The surface this binder covers is a patch of short helical stretches and adjoining loops on a TIR domain-containing protein from Mesorhizobium, annotated as CD-NTase-associated protein 12/Pycsar effector. The binder is a helical miniprotein of 82 residues.

Target sequence: MGGGSGGSYTPINIDAITAAANERIQSAFKEERSILFVCNSADQNELQDRIKKSEALKKRPFDISTEGDAAVDKKAASAALVILFSNKSDDHSHINNAIVSASAHKKQSIYVKGDEAQTIPQYVAQFRVRTVSWSALLEILA

Starting binder: NSSSSASALTSKEIGKVASAIGLSSAYSEFGASKEHKEEVEEILKELKEEKKEWEKKGVSKTLLRLIQVAIDGVEEILERIQ

Computed backbone of the complex, before any changes:
């Protein structure tokens, strides 16, 4: 993959990649199974509030997994879509574990970066997980 | 805590597998020519050797599934090149 000639795609390839990722996420969201949300416990109350206020998400069956959840792999394997969220916490260990689980079970995942987030999870970058704001997430799922 | 500390993998080890998954996606979308065949074959060899190392370390079933996803993706690309 590192062809050496810059190692990057053309701008039109980036748009095509983004559109394809959004389509896969939209398709996963249409499955009837539940959504798995993943965050550090410090961000759980904000995540719950945002879900409650979202027309697309508020009536959808979901679970929230925070650090110490031994069932995160099983939950990811059963989920339609894995939505990762961070805002105030820079402890990304549980989000990284969930990315491994989602990838191992070929589940779509998307990372929502909160406005106060100072860092992104390392595995978001390494696995090229689609990264969006909350508003962009809602546009994708509309 | 279901995993032992002796079974833990570094971020670098996970990154290699994540890169292989990304590579197989890129080849699937943009194609690969016979010119790339030897490079892809070497990646597959390395993934299979890495999987054996992970089995010796006793890593979790989830991690073994992850590297198998990478292996399967690269094998699919090789079939398309043939």
């Amino acid at each position: 993959m590192g062809g050496g000639s810059g190692g990057s795609y053309t701008p039109i390839n980036i748009d095509a990649i983004t559109a394809a990722a959004n389509e896969r996420i939209q398709s996963a969201f249409k499955e009837e199974r539940s959504i798995l949300f993943v965050c550090n416990s410090a961000d759980q109350n904000e995540l719950q509030d945002r879900i409650k206020k979202s027309e697309a998400l508020k009536k959808r069956p979901f679970d929230i997994s925070t650090e110490g959840d031994a069932a995160v792999d099983k939950k990811a394997a059963s989920a339609a879509l894995v939505i990762l969220f961070s805002n105030k916490s820079d402890d990304h260990s549980h989000i990284n574990n969930a990315i491994v689980s989602a990838s191992a079970h070929k589940k779509q995942s998307i990372y929502v970066k909160g406005d106060e987030a100072q860092t992104i999870p390392q595995y978001v970058a390494q696995f090229r997980v689609r990264t969006v704001s909350w508003s962009a997430l809602l546009e994708i799922l509309a | 805590n279901s995993s032992s500390s002796a079974s833990a993998l570094t971020s670098k080890e996970i990154g290699k597998v994540a890169s292989a998954i990304g590579l197989s996606s890129a080849y699937s979308e943009f194609g690969a020519s016979k010119e790339h065949k030897e490079e892809v074959e070497e990646i597959l060899k390395e993934l299979k050797e890495e999987k054996k190392e992970w089995e010796k370390k006793g890593v979790s079933k989830t991690l073994l599934r992850l590297i198998q996803v990478a292996i399967d993706g690269v094998e699919e690309i090789l079939e398309r090149i043939q």

At the outset, the binder's first helix lays Ile14 and Ala18 along the target's Tyr123, Gln126 and Phe127, while its Ser11 hydrogen-bonds to target Gln122 and Gln126 and its Phe30 rests on target Ile17. The third helix sets Arg65, Leu66 and Val69 against the target stretch from Ser103 to Lys106, with binder Thr62 hydrogen-bonding to target Asp73.

All structures and effects here are computed, by comparing predicted interfaces, and none is measured. Each trial swaps binder residues in the current lead, the best design so far.

## Trial 1: Glu29 and Arg65

Swapping Glu29 to Trp and Arg65 to Ala is expected to give a weaker binder. Glu29 has no lasting contact, whereas Trp lies against the target's Ala20. Arg65, however, packs on target Ala104 and His105, and Ala only grazes Ala104. That lost reach may outweigh the new contact, though the paired swaps cannot be judged separately. The starting design remains the current lead.

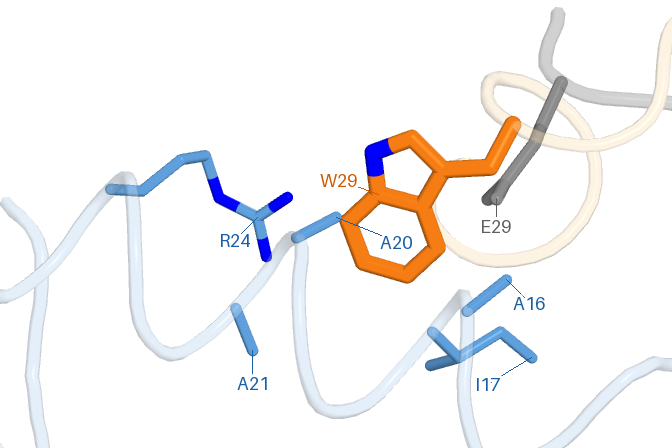
Glu29 to Trp near target Ile17, Ala20 and Arg24, with the old side chain gray, the new one orange and the target's residues blue. Dashes in these pictures mark polar contacts in a single prediction; the text goes by what most predictions agree on, which may be fewer bonds.

## Trial 2: Ala18

With Ala18 to Gly, the design is predicted to bind more tightly. Ala presses on the target's Gln126 and Phe127, which Gly hardly touches, but the neighboring binder Ser19 gains a backbone-to-backbone hydrogen bond with Gln126. Removing the methyl group probably lets the helix settle closer, a benefit that can offset glycine's usual cost to helix stability. Gly18 is carried forward.

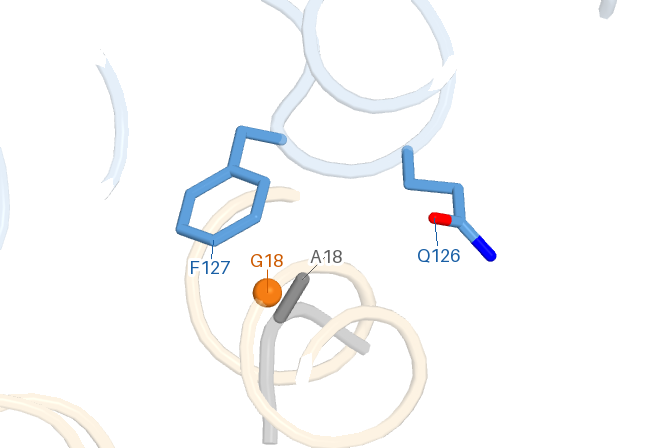
Ala18 to Gly beside target Gln126 and Phe127.

## Trial 3: Glu39

Glu39 to Ser makes no appreciable difference to the prediction. The position lies on the binder's second helix, and neither residue holds a contact with the target, so dropping the charge has little to act on. The current lead keeps Glu39.

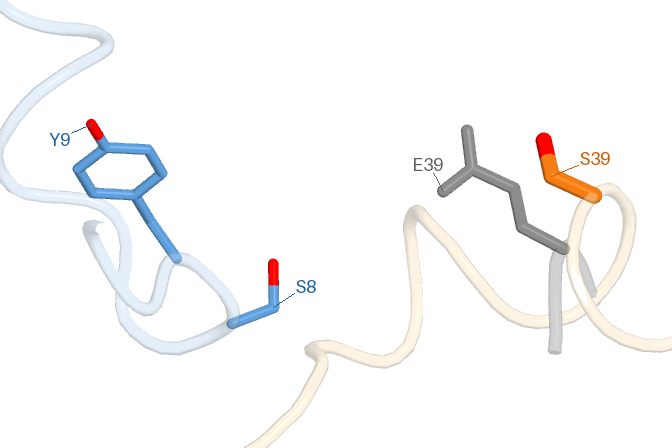
Glu39 to Ser, with target Ser8 and Tyr9.

## Trial 4: Ile21 and Leu23

The predicted effect of Ile21 to Leu with Leu23 to Phe is neutral. Old and new residues alike only brush the target, position 21 at Ser103 and Phe127 and position 23 at Arg128. Reshaping these hydrophobic side chains adds no real packing, and neither swap is kept.

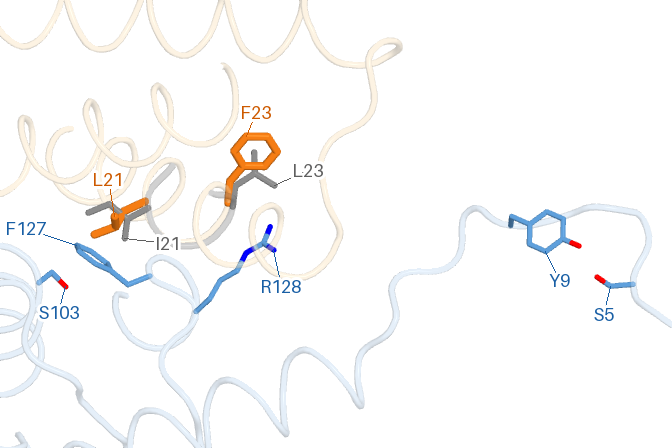
Ile21 to Leu and Leu23 to Phe near target Ser103, Phe127 and Arg128.

## Trial 5: Leu63 and Leu66

Leu63 to Arg together with Leu66 to Gln is strongly disfavored by the calculation. Leu66 normally nestles against the target's Ser103, Ala104 and Phe127, while Leu63 skims target Val100. The variant cannot be placed on the target with confidence, so its contacts are unknown. Bringing charged and polar groups to a largely nonpolar patch is a plausible cause, and both leucines stay.

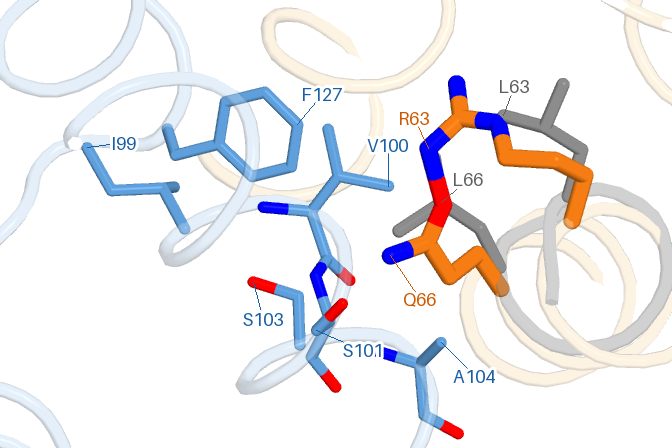
Leu66 to Gln and Leu63 to Arg, laid onto the earlier design's pose near target Val100, Ser103, Ala104 and Phe127.

## Trial 6: Glu39

Glu39 to Lys is expected neither to help nor to hurt. Like Glu and Ser, Lys finds no stable partner on the target. Since even reversing the charge goes unnoticed, this position appears to lie outside the working interface. The current lead is unchanged.

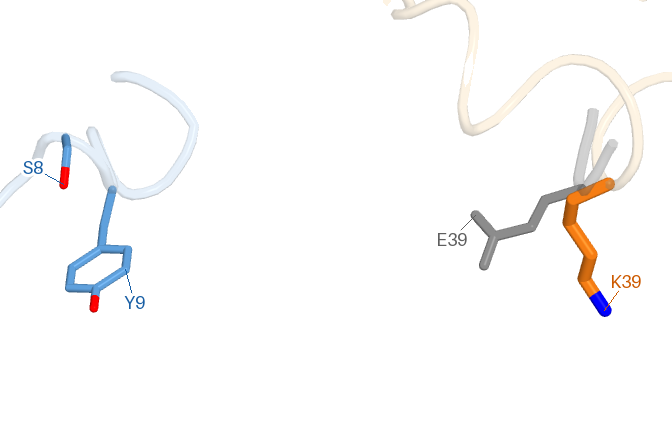
Glu39 to Lys, with target Ser8 and Tyr9.

## Trial 7: Ile14

Predicted binding stays about the same with Ile14 to Val. Both residues pack on the target's Tyr123. Val is one carbon smaller but branches at the same point near the backbone, which seems enough to preserve the fit. With nothing gained, Ile14 stays.

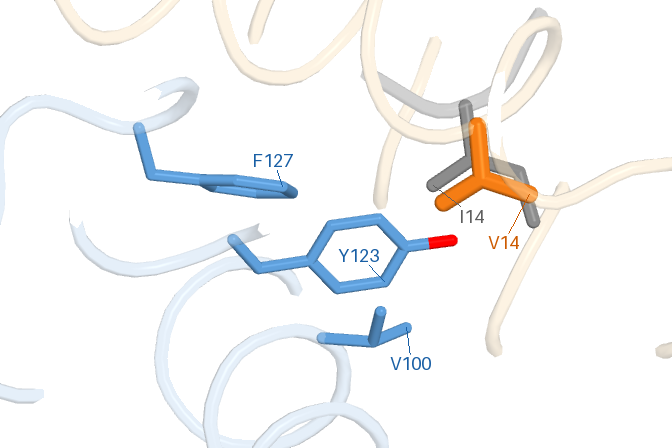
Ile14 to Val beside target Val100, Tyr123 and Phe127.

## Trial 8: Gly18 and His36

Combining Gly18 to Ile with His36 to Val is predicted to make the design bind far more weakly. Gly18 lightly touches the target's Gln126 and Phe127, His36 has no regular contact, and the variant yields no reliable binding arrangement. Because even Ala fares worse than Gly at position 18, crowding by Ile is the likelier explanation, although Val36 may contribute. Both swaps are dropped.

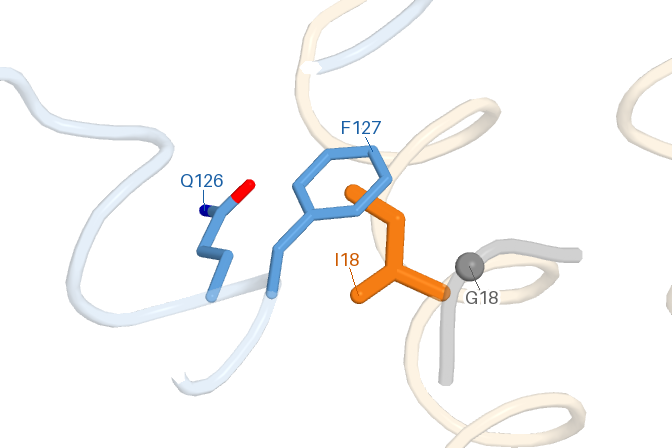
Gly18 to Ile beside target Gln126 and Phe127.

## Trial 9: Arg65

On its own, Arg65 to Ile is expected to hurt. Ile still packs on the target's Ala104 but loses His105, as Ala did in the first trial. Arginine is more than a charge: its long side chain can lie across a surface, and here it apparently spans ground that a shorter residue cannot. Arg65 is retained.

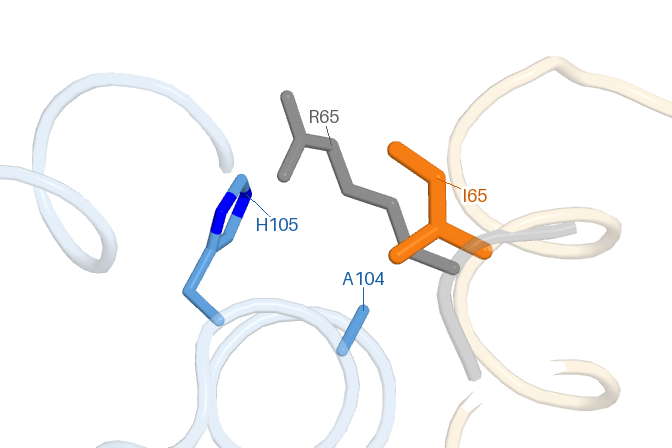
Arg65 to Ile next to target Ala104 and His105.

## Trial 10: Ser11 and Gly22

The calculation disfavors Ser11 to His paired with Gly22 to Leu. In the current lead, Ser11 packs on the target's Tyr123 and forms a backbone hydrogen bond to it. His packs on target Gln122 and Tyr123 and hydrogen-bonds to Tyr123 and Gln126. Leu22 leans on target Arg128, which Gly only approached.

However, the binder shifts. Its Ala26 picks up target Ile17, but its Ser19 loses the backbone bond to Gln126 and its Phe30 leaves target Asn13. The added bulk may buy local contacts at the expense of the overall fit, and neither swap is adopted.

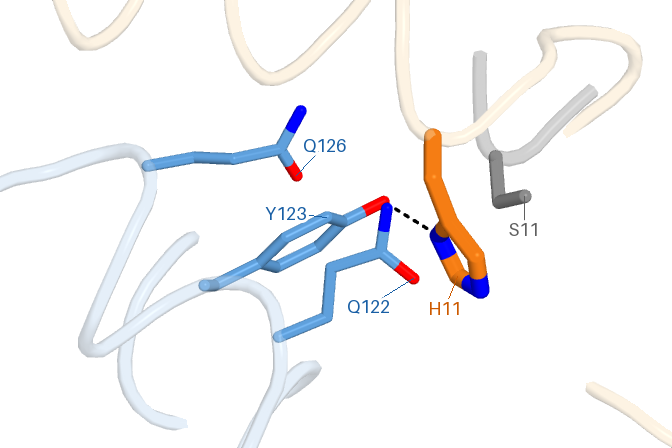
Ser11 to His near target Gln122, Tyr123 and Gln126.

## Trial 11: Ile14 and Ser19

A much weaker binder is expected from Ile14 to Phe with Ser19 to His. Phe reaches beyond the target's Tyr123 to Val100 and Phe127. His19 hydrogen-bonds to target Arg128 in place of the backbone bond to Gln126, and binder Phe30 loses target Asn13. These new contacts do not account for so large a drop, though the bigger side chains may disturb the seating of the helix. The current lead stands.

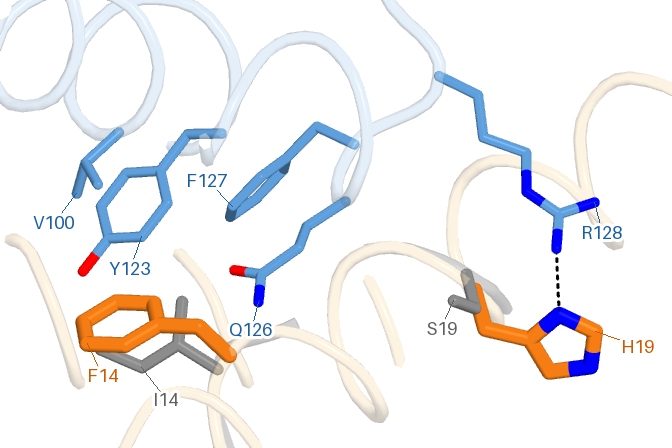
Ile14 to Phe and Ser19 to His among target Val100, Tyr123, Gln126, Phe127 and Arg128.

## Trial 12: Ile14

For Ile14 to Met, the predicted effect is strongly negative. Met keeps the target's Tyr123 and adds Phe127, but the binder moves and its Phe30 again parts from target Asn13. Taken with Val and Phe, this suggests that position 14 suits a compact, branched residue and that a longer reach disrupts the fit. Ile14 remains.

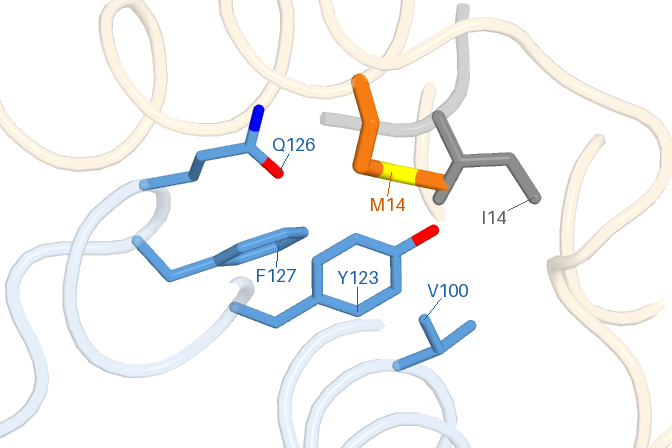
Ile14 to Met near target Val100, Tyr123, Gln126 and Phe127.

## Trial 13: Ser19

Ser19 to Ala leaves predicted binding essentially unchanged. The backbone hydrogen bond to the target's Gln126 gives way to a faint touch. That bond therefore seems dispensable, and may be a sign of close approach more than the source of the gain from Gly18. Ser19 is kept.

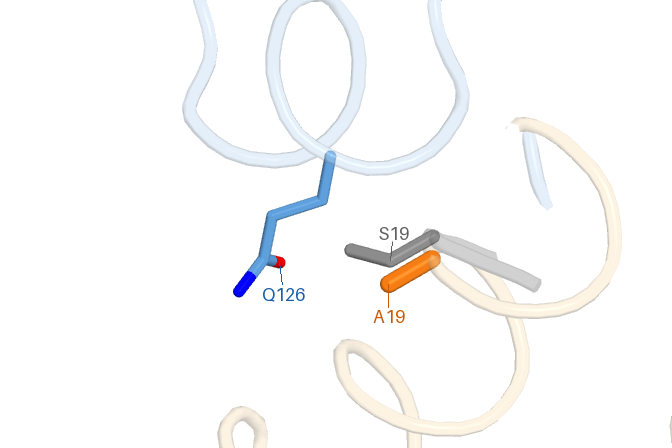
Ser19 to Ala beside target Gln126.

## Trial 14: Ala26 and Glu29

Ala26 to Glu with Glu29 to Asp is expected to give a stronger binder. Ala26 scarcely reaches the target's Ile17 and Arg128, whereas Glu packs on both and forms a salt bridge with Arg128. Glu29 by now rests on target Ala20, and the shorter Asp keeps that contact while adding Ile17 and a salt bridge to target Arg24.

Nearby, binder Leu23 settles onto Arg128 and binder Ser25 hydrogen-bonds to Arg24. Matching acidic side chains to these arginines probably drives the gain, though the share of each swap is unknown. Both enter the current lead.

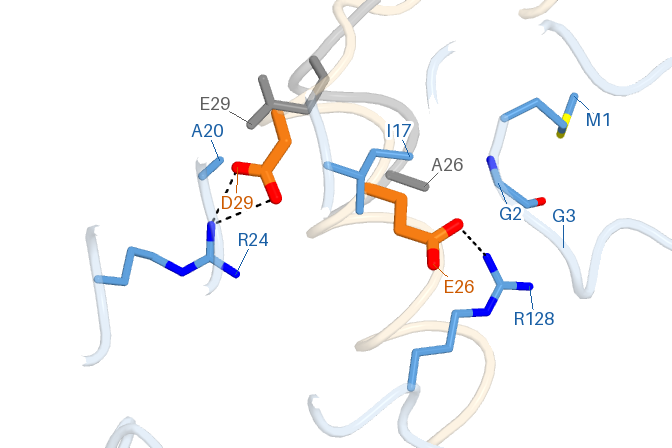
Ala26 to Glu and Glu29 to Asp with target Ile17, Ala20, Arg24 and Arg128.

## Trial 15: Leu63 and Arg65

With Leu63 to Phe and Arg65 to Pro, the design is predicted to bind more weakly. Phe sits more fully on the target's Val100 than Leu does, and binder Ile14 gains target Phe127. Yet Pro gives up target His105 and hardly meets Ala104, while binder Thr62 loses its hydrogen bond and packing with target Asp73. Proline lacks a backbone NH and may distort the third helix, masking any benefit from Phe63. Neither swap is kept.

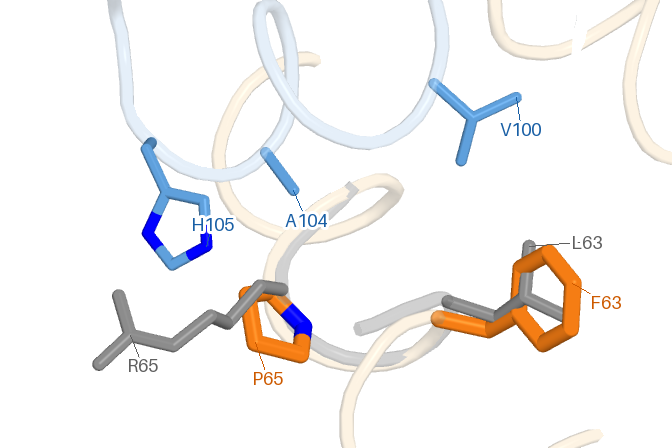
Arg65 to Pro and Leu63 to Phe near target Val100, Ala104 and His105.

## Trial 16: Ser11 and Phe30

Ser11 to Asp alongside Phe30 to Ala is favored by the calculation. Asp packs on the target's Tyr123 as Ser does and hydrogen-bonds to it, replacing Ser's backbone bond. Phe30 in the current lead covers target Pro11 and Ile17, while Ala keeps only Ile17, and binder Ser25 loses its bond to target Arg24.

The contacts alone do not explain the improvement. A carboxylate may suit the tyrosine, or Ala may fit more easily than the ring, but neither swap is tested alone. Both are carried forward.

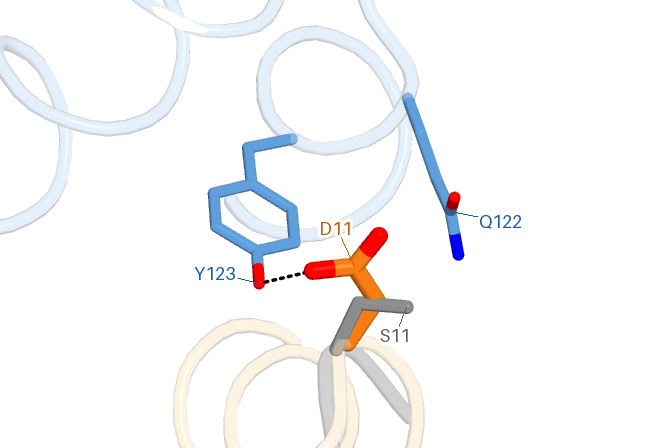
Ser11 to Asp beside target Gln122 and Tyr123.

## Trial 17: Ala6 and Ile43

The calculation is indifferent to Ala6 to Pro with Ile43 to Met. Position 6 lies in a binder loop and position 43 in the second helix, and neither engages the target before or after. The current lead stays as it is.

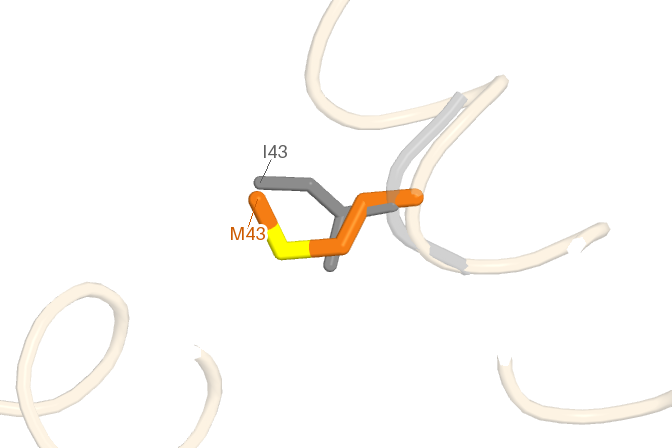
Ile43 to Met, with no target residue close enough to be drawn.

## The resulting design

The best design overall carries Ser11 to Asp, Ala18 to Gly, Ala26 to Glu, Glu29 to Asp and Phe30 to Ala. It is predicted to bind far more tightly than the starting design, and its interface is modelled with confidence.

Final binder: NSSSSASALTDKEIGKVGSAIGLSSEYSDAGASKEHKEEVEEILKELKEEKKEWEKKGVSKTLLRLIQVAIDGVEEILERIQ

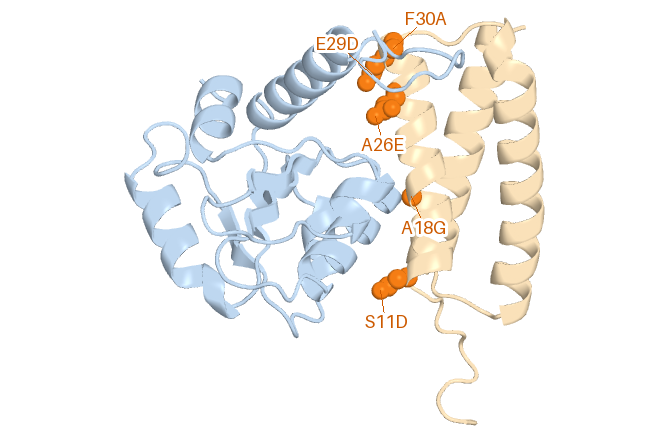
The whole final complex, with the target pale blue, the binder pale orange and the side chains that differ from the start as orange spheres.

## What this target wants

The predictions favor a first helix that lies close to the target, with Gly at binder position 18 and a compact Ile or Val at 14 against target Tyr123. They favor acidic residues at binder positions 26 and 29, facing target Arg128 and Arg24, and the pairing of Asp11 with a small Ala30.

On the third helix, they favor keeping the long Arg65 across target Ala104 and His105 and nonpolar leucines at 63 and 66. Binder Thr62 and Val69 complete this side of the interface, though neither is varied. Binder positions 6, 39 and 43 appear to offer little.

The calculations argue against longer or bulkier residues at binder positions 14 and 18, shorter ones at 65, and polar replacements for the leucine pair. Extra contacts are not favored when they come with a displaced binder.